Shaping a minibinder against a HicA family toxin

How does a small helical protein grip a surface where prolines and glycines lie among histidines, glutamines and positively charged side chains? Proline rings invite nonpolar contact, while exposed backbone and polar groups need partners to replace the water they lose. That is the problem posed by our target, a HicA family toxin of a type II toxin-antitoxin system from Verrucomicrobiota.

The target sequence: MPKPISRRELIRRLKLLGWSGPYGGGKHMNMVNSQGRPIPIPNPHGGDIDWSLTKRILQQAGIDPNEWDKLA

The 84-residue starting binder, our first lead: GPPKDLTEEEWDAFWERVIKREIQLAIENGKNAEEALDAIDILIKYVSFDGDPEDEEEKKAYKRFMKKARELIKEAVEKGLLKQ

A model of the two together, with the target as the first chain:
Amino acid sequence: MPKPISRRELIRRLKLLGWSGPYGGGKHMNMVNSQGRPIPIPNPHGGDIDWSLTKRILQQAGIDPNEWDKLA
Amino acid sequence: GPPKDLTEEEWDAFWERVIKREIQLAIENGKNAEEALDAIDILIKYVSFDGDPEDEEEKKAYKRFMKKARELIKEAVEKGLLKQ
């Protein structure tokens, strides 16, 4: 099971995969791809994002987990 | 500077789209209605509220989003698209 990652790391990898942002603020944050499709971005108060949540975000984004893993 | 905050209507529309995508993913992956609802619950709780909703505004939003999720799941099950 992959290790939890920070929100900063989540955003870094999403940017490398062509996602722009984050946009919004507070608990209403998203990022968008080149076609303007948004995905939700968590704003945790106390730490890293568990794999279970990251996995849901990748599925929402349509991101191949193998490509994601290479960016670590 | 950062974009202005979304209106309640814009935020509801955003979450409805996320919910619809989760249901479609559940259909594609052979998941049942309970599994689809669990995935939606995780997204709403941990993206919007960083856990369980605590204040009255959060509780109202959570109820509203989960009601929409249950309605859309029920429709998908009734149409034979999603397993019970």
């Amino acid at each position: 099971m992959p290790k939890p990652i920070s929100r900063r790391e989540l955003i870094r990898r999403l940017k490398l995969l062509g996602w722009s942002g984050p946009y919004g603020g507070g608990k209403h944050m998203n990022m968008v791809n080149s076609q303007g499709r948004p995905i939700p971005i968590p704003n945790p108060h106390g730490g890293d994002i568990d794999w279970s949540l990251t996995k849901r975000i990748l599925q929402q984004a349509g991101i191949d987990p193998n490509e994601w893993d290479k960016l670590a | 500077g950062p974009p202005k905050d979304l209106t309640e209507e814009e935020w509801d529309a955003f979450w409805e789209r996320v919910i619809k995508r989760e249901i479609q993913l559940a259909i594609e992956n052979g998941k049942n209605a309970e599994e689809a609802l669990d995935a939606i619950d995780i997204l709403i709780k941990y993206v919007s509220f960083d856990g369980d909703p605590e204040d009255e505004e959060e509780k109202k939003a959570y109820k509203r989003f989960m009601k929409k999720a249950r309605e859309l799941i029920k429709e998908a099950v009734e149409k034979g698209l999603l397993k019970q």

Every structure here is a computer model, and every effect on binding is predicted from such models rather than measured. Each round makes its changes to the current lead.

Round 1. The pair W11Y/D50L is predicted to bind far worse than the start. The binder's W11, in helix 1, rests against target H28 and hydrogen bonds to it, while its loop residue D50 touches target P44 and hydrogen bonds to target H45. Leucine's side chain cannot make such bonds, but the variant has no reliable placement, and either change could be responsible.

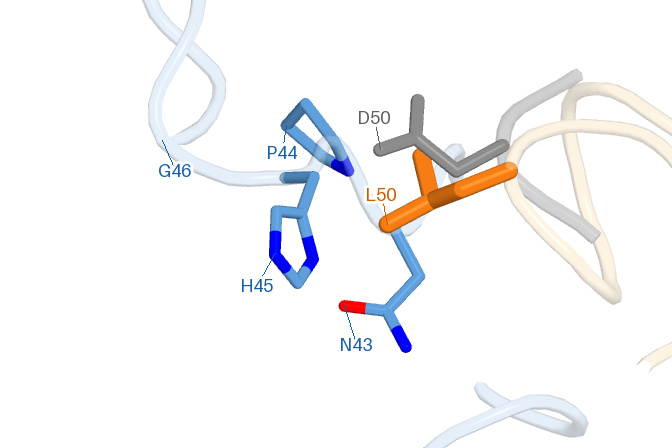
D50L beside target N43, P44, H45 and G46, with the old side chain gray, the new one orange and the target's residues blue. In every panel, a dashed line is a polar contact in that particular model; a bond that most other predictions lack is treated as absent in the text.

Round 2. S48Y, in helix 2, scores below the current lead. The serine only grazes target K27, and the tyrosine variant cannot be placed with confidence. There may be too little room here for an aromatic ring.

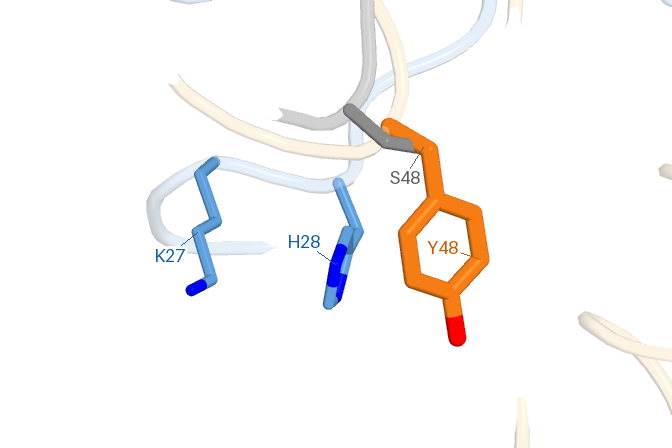
S48Y near target K27 and H28.

Round 3. W11M is predicted to diminish binding. Methionine lacks the ring NH that lets tryptophan donate a hydrogen bond, so losing the bond to target H28 may be the cost in this lead. The modelled complex is too uncertain to confirm that.

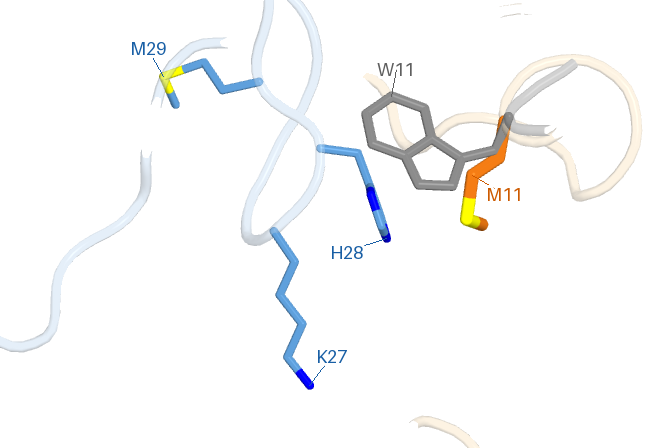
W11M with target K27, H28 and M29.

Round 4. V18L, in helix 1, is predicted to be highly damaging. The valine nestles against target P40 and Q60, with a backbone hydrogen bond to the latter. Leucine adds just one carbon, yet no convincing complex emerges, which suggests a tight fit.

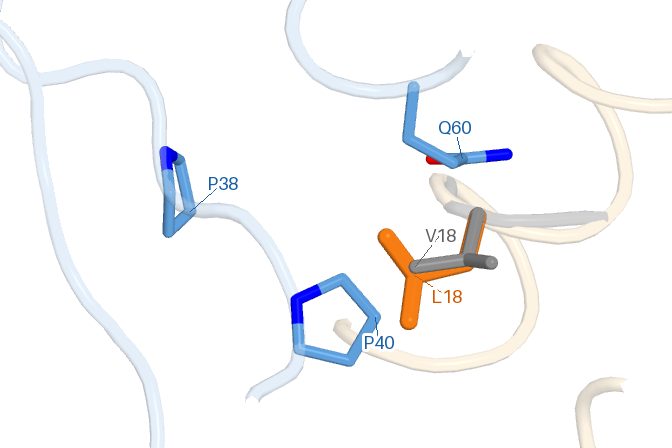
V18L overlaid on the lead's pose, with target P38, P40 and Q60.

Round 5. A39I/E58Q scores far below the current lead. The binder's A39, in helix 2, sits against target R56, and its E58, in helix 3, forms a salt bridge with target K27. Added bulk or lost charge could each explain the result, and there is no dependable structure to decide between them.

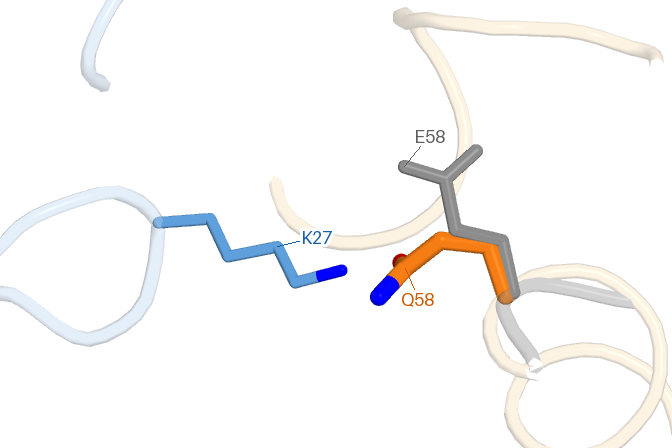
E58Q overlaid on the lead's pose, beside target K27.

Round 6. With F14Y/I42V, predicted binding is far worse. The binder's F14, in helix 1, lies across target N30, P38, I39 and P40, whereas its I42, in helix 2, makes no lasting contact. Burying a hydroxyl is a plausible penalty, but the variant's placement is uncertain, and I42V could disturb the binder's own packing.

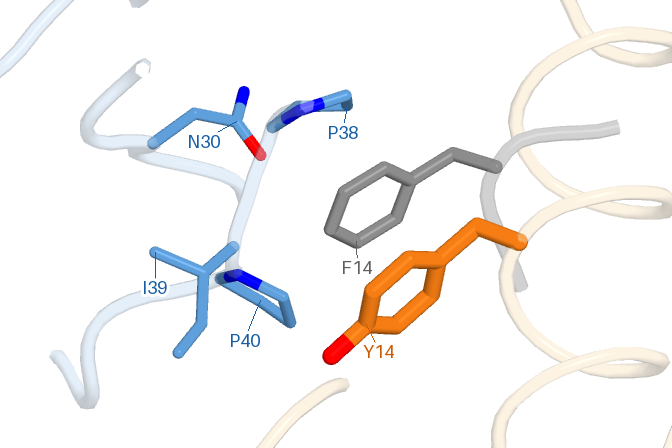
F14Y against target N30, P38, I39 and P40.

Round 7. E58D is predicted to boost binding, and it gives us a new lead. Aspartate keeps the salt bridge to target K27 and also packs against that lysine. The shorter acid may hold the same charge pair with less flexibility to give up.

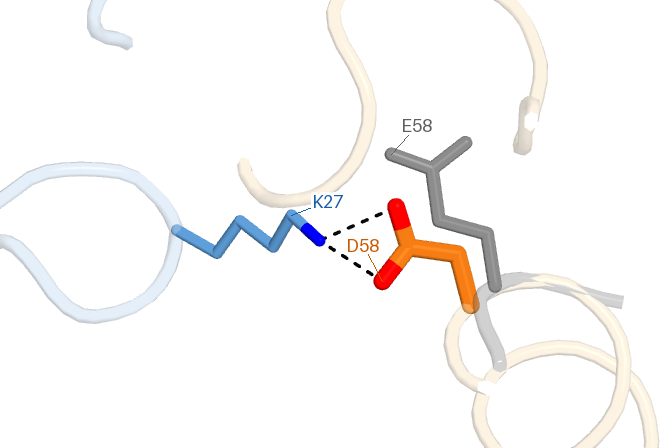
E58D beside target K27.

Round 8. D5E/Y46A scores above the current lead, and both changes carry forward. In the binder's opening loop, position 5 trades a faint contact with target G24 for one with G25. In helix 2, alanine keeps tyrosine's contact with target L53 and adds a backbone-to-backbone hydrogen bond with target N43. Meanwhile, binder V18 and V47 lose packing on target Q60 and P42, respectively. The smaller residue may let the backbones approach, though neither change is tested alone.

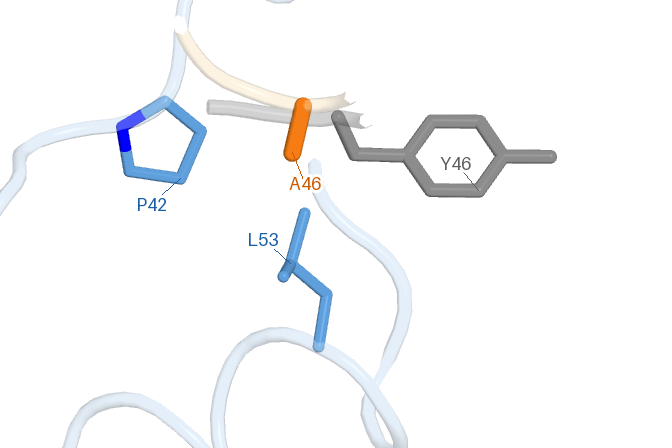
Y46A with target P42 and L53.

Round 9. E22W, in helix 1, is predicted to diminish binding sharply. The glutamate forms a salt bridge with target R56 and a hydrogen bond with target Q60. Tryptophan puts a large neutral ring in this polar spot, a likely reason that no credible binding arrangement remains.

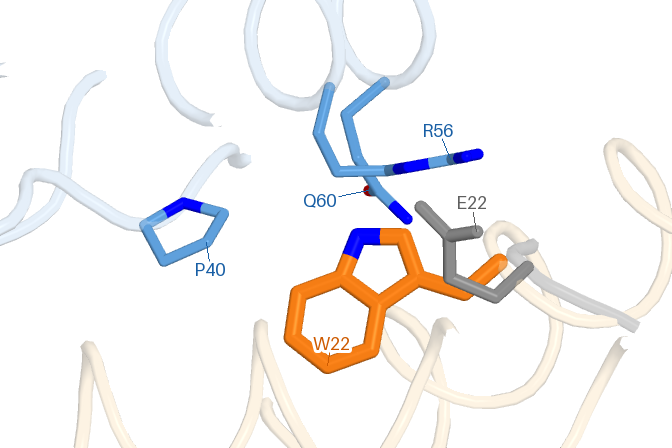
E22W overlaid on the lead's pose, with target P40, R56 and Q60.

Round 10. W11M, tried again, is predicted to bind far better and joins the lead. By now the tryptophan only packs on target H28, without its earlier hydrogen bond, and methionine preserves that packing. Binder W15 gains a hydrogen bond to this histidine, while binder P3 and L6 settle against target G25 and G24. The flexible side chain may let its neighbors seat more closely. Compare round 3: the same change can have opposite predicted effects in different backgrounds.

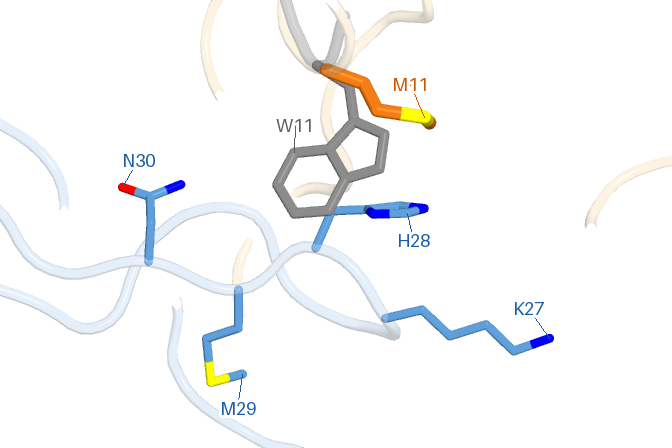
W11M with target K27, H28, M29 and N30.

Round 11. K4Y, in the opening loop, is predicted to be damaging. Lysine merely brushes target G24 and G25. Tyrosine gains a backbone hydrogen bond with the first glycine, but binder P3 loses its packing on the second, apparently a poor trade.

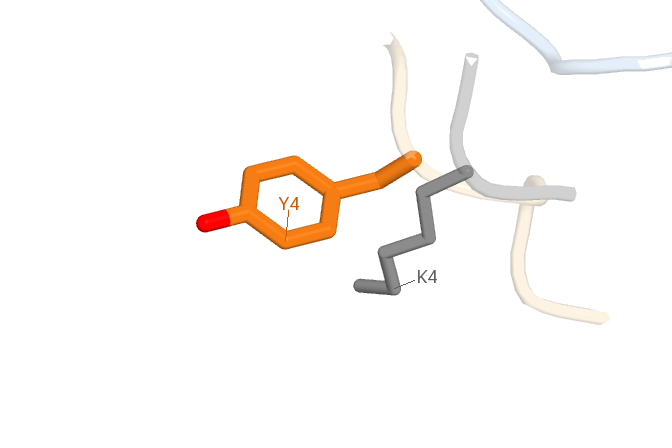
K4Y, with no target residue near enough to draw.

Round 12. M11Y/F49M scores far below the current lead. Tyrosine still touches target H28, and position 49, in helix 2, goes from no steady contact to grazing target H45. However, all three contacts gained in round 10 disappear. That pattern casts suspicion on a ring at position 11, although F49M may contribute.

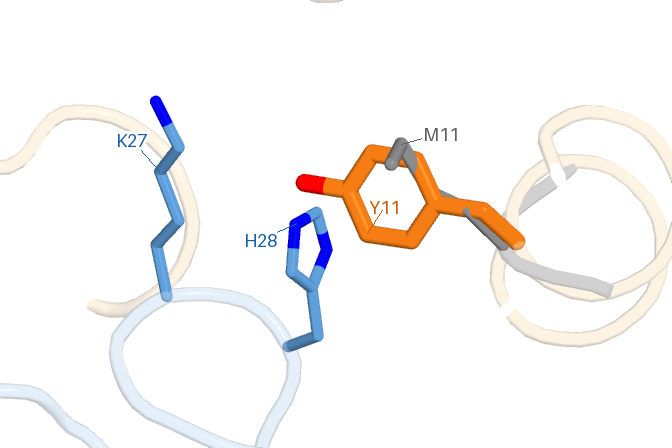
M11Y near target K27 and H28.

Round 13. D58F is predicted to be tolerated, scoring about level with the lead, which keeps its aspartate. The salt bridge to target K27 gives way to a glancing contact, while binder E5 and E22 gain packing on target G25 and R56. Those gains may offset the loss, so the charge pair appears dispensable here.

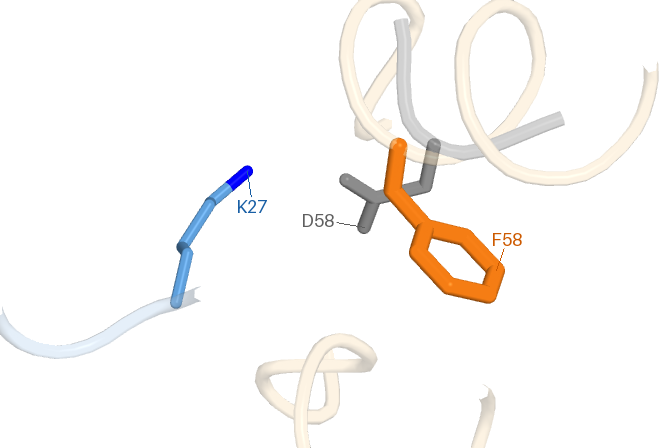
D58F beside target K27.

Round 14. R17Q/R21P is predicted to bind far worse. Both helix 1 arginines hydrogen bond to the target's backbone, the first at G36 and the second at Q59 and Q60. Replacing R21 removes a like charge near target R37, but proline cannot donate those bonds and tends to break helices. The variant has no trustworthy placement, and we cannot separate the two effects.

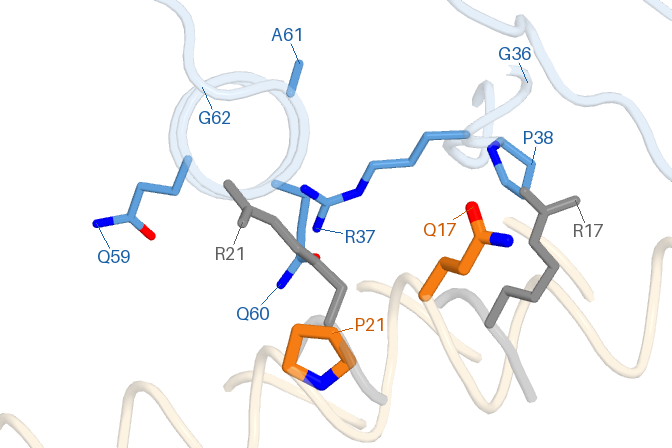
R17Q/R21P with target G36 to P38 and Q59 to G62.

Round 15. L6K greatly diminishes predicted binding. This loop leucine packs on target G24, and their backbones share a hydrogen bond. Lysine could in principle keep that bond, so the lack of a well-defined complex suggests that the nonpolar side chain helps position the loop.

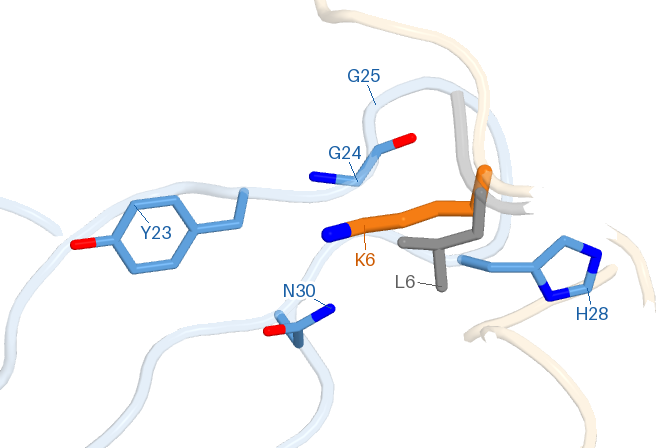
L6K overlaid on the lead's pose, with target Y23, G24, G25, H28 and N30.

Round 16. V47L, in helix 2, scores far below the current lead. Valine fits against target P40 and P42, while the leucine variant cannot be reliably positioned. As in round 4, rigid proline rings seem to leave little room for a longer side chain.

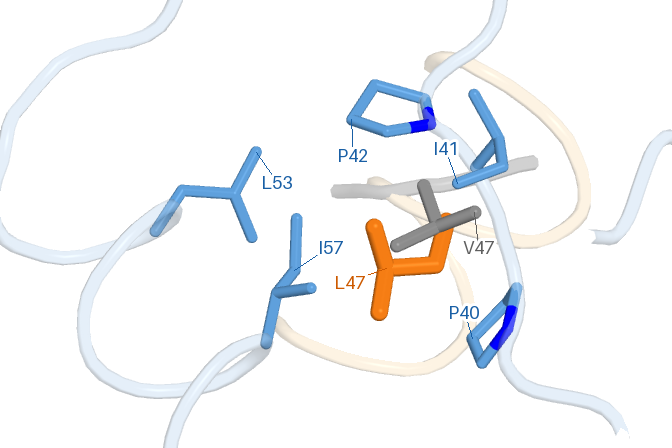
V47L among target P40, I41, P42, L53 and I57.

Round 17. L6V/F14I leaves predicted binding about the same, and the lead stays as it is. Valine keeps the packing on target G24 but loses the backbone bond. Isoleucine reaches target N30 and P38, giving up phenylalanine's contacts with H28, I39 and P40. Binder V18 regains packing on target Q60, while binder P3, W15 and F65 lose interactions. The contacts do not explain why so much loss costs so little.

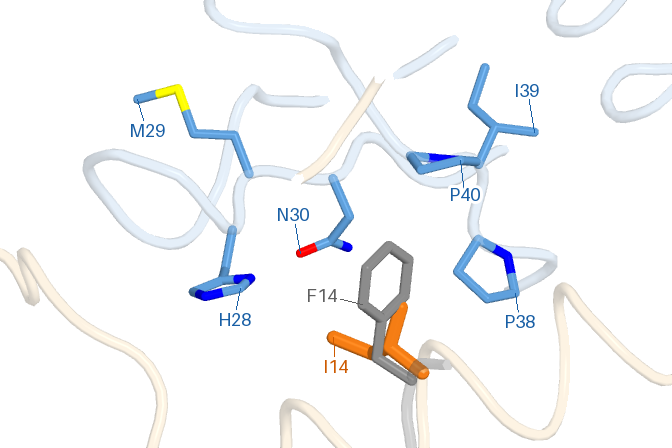
F14I with target H28, M29, N30, P38, I39 and P40.

The best design overall is the lead from round 10. It carries D5E/W11M/Y46A/E58D and is predicted to bind far better than the start.

Its sequence: GPPKELTEEEMDAFWERVIKREIQLAIENGKNAEEALDAIDILIKAVSFDGDPEDEEDKKAYKRFMKKARELIKEAVEKGLLKQ

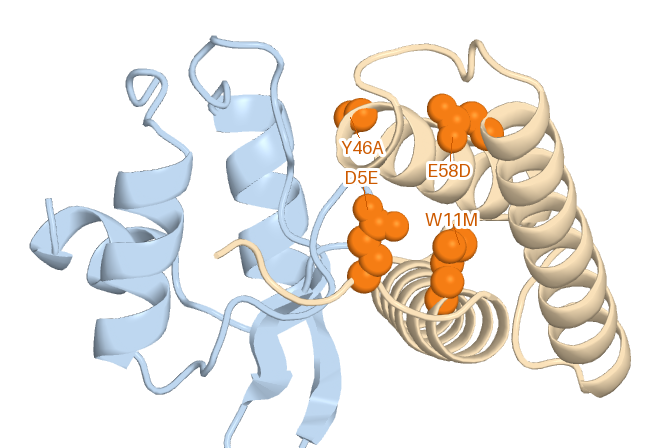
The final complex, with the target pale blue, the binder pale orange and side chains that differ from the start as orange spheres.

So what does this target want? The predictions favor a closely fitted nonpolar center, with binder V18 and V47 against target P40 and binder F14 across the strand that carries it. Isoleucine is tolerated at position 14 alongside L6V. Near target H28, the favored arrangement is binder M11 with W15 supplying the hydrogen bond, although methionine is advantageous only in the background carrying D5E/Y46A/E58D. A nonpolar residue at binder position 6 suits the target's glycine loop, and alanine suffices at position 46.

Around that center, the predictions favor keeping the polar partners: binder E22 for target R56 and Q60, binder R17 and R21 for the target's backbone, and the small binder S48, which in the final model hydrogen bonds to target K27 and H28. Opposite target K27, aspartate scores above glutamate, though phenylalanine does about as well as aspartate. The changes to avoid, on these predictions, are leucine at either central valine, lysine at binder position 6, and large rings at binder positions 4, 22 and 48.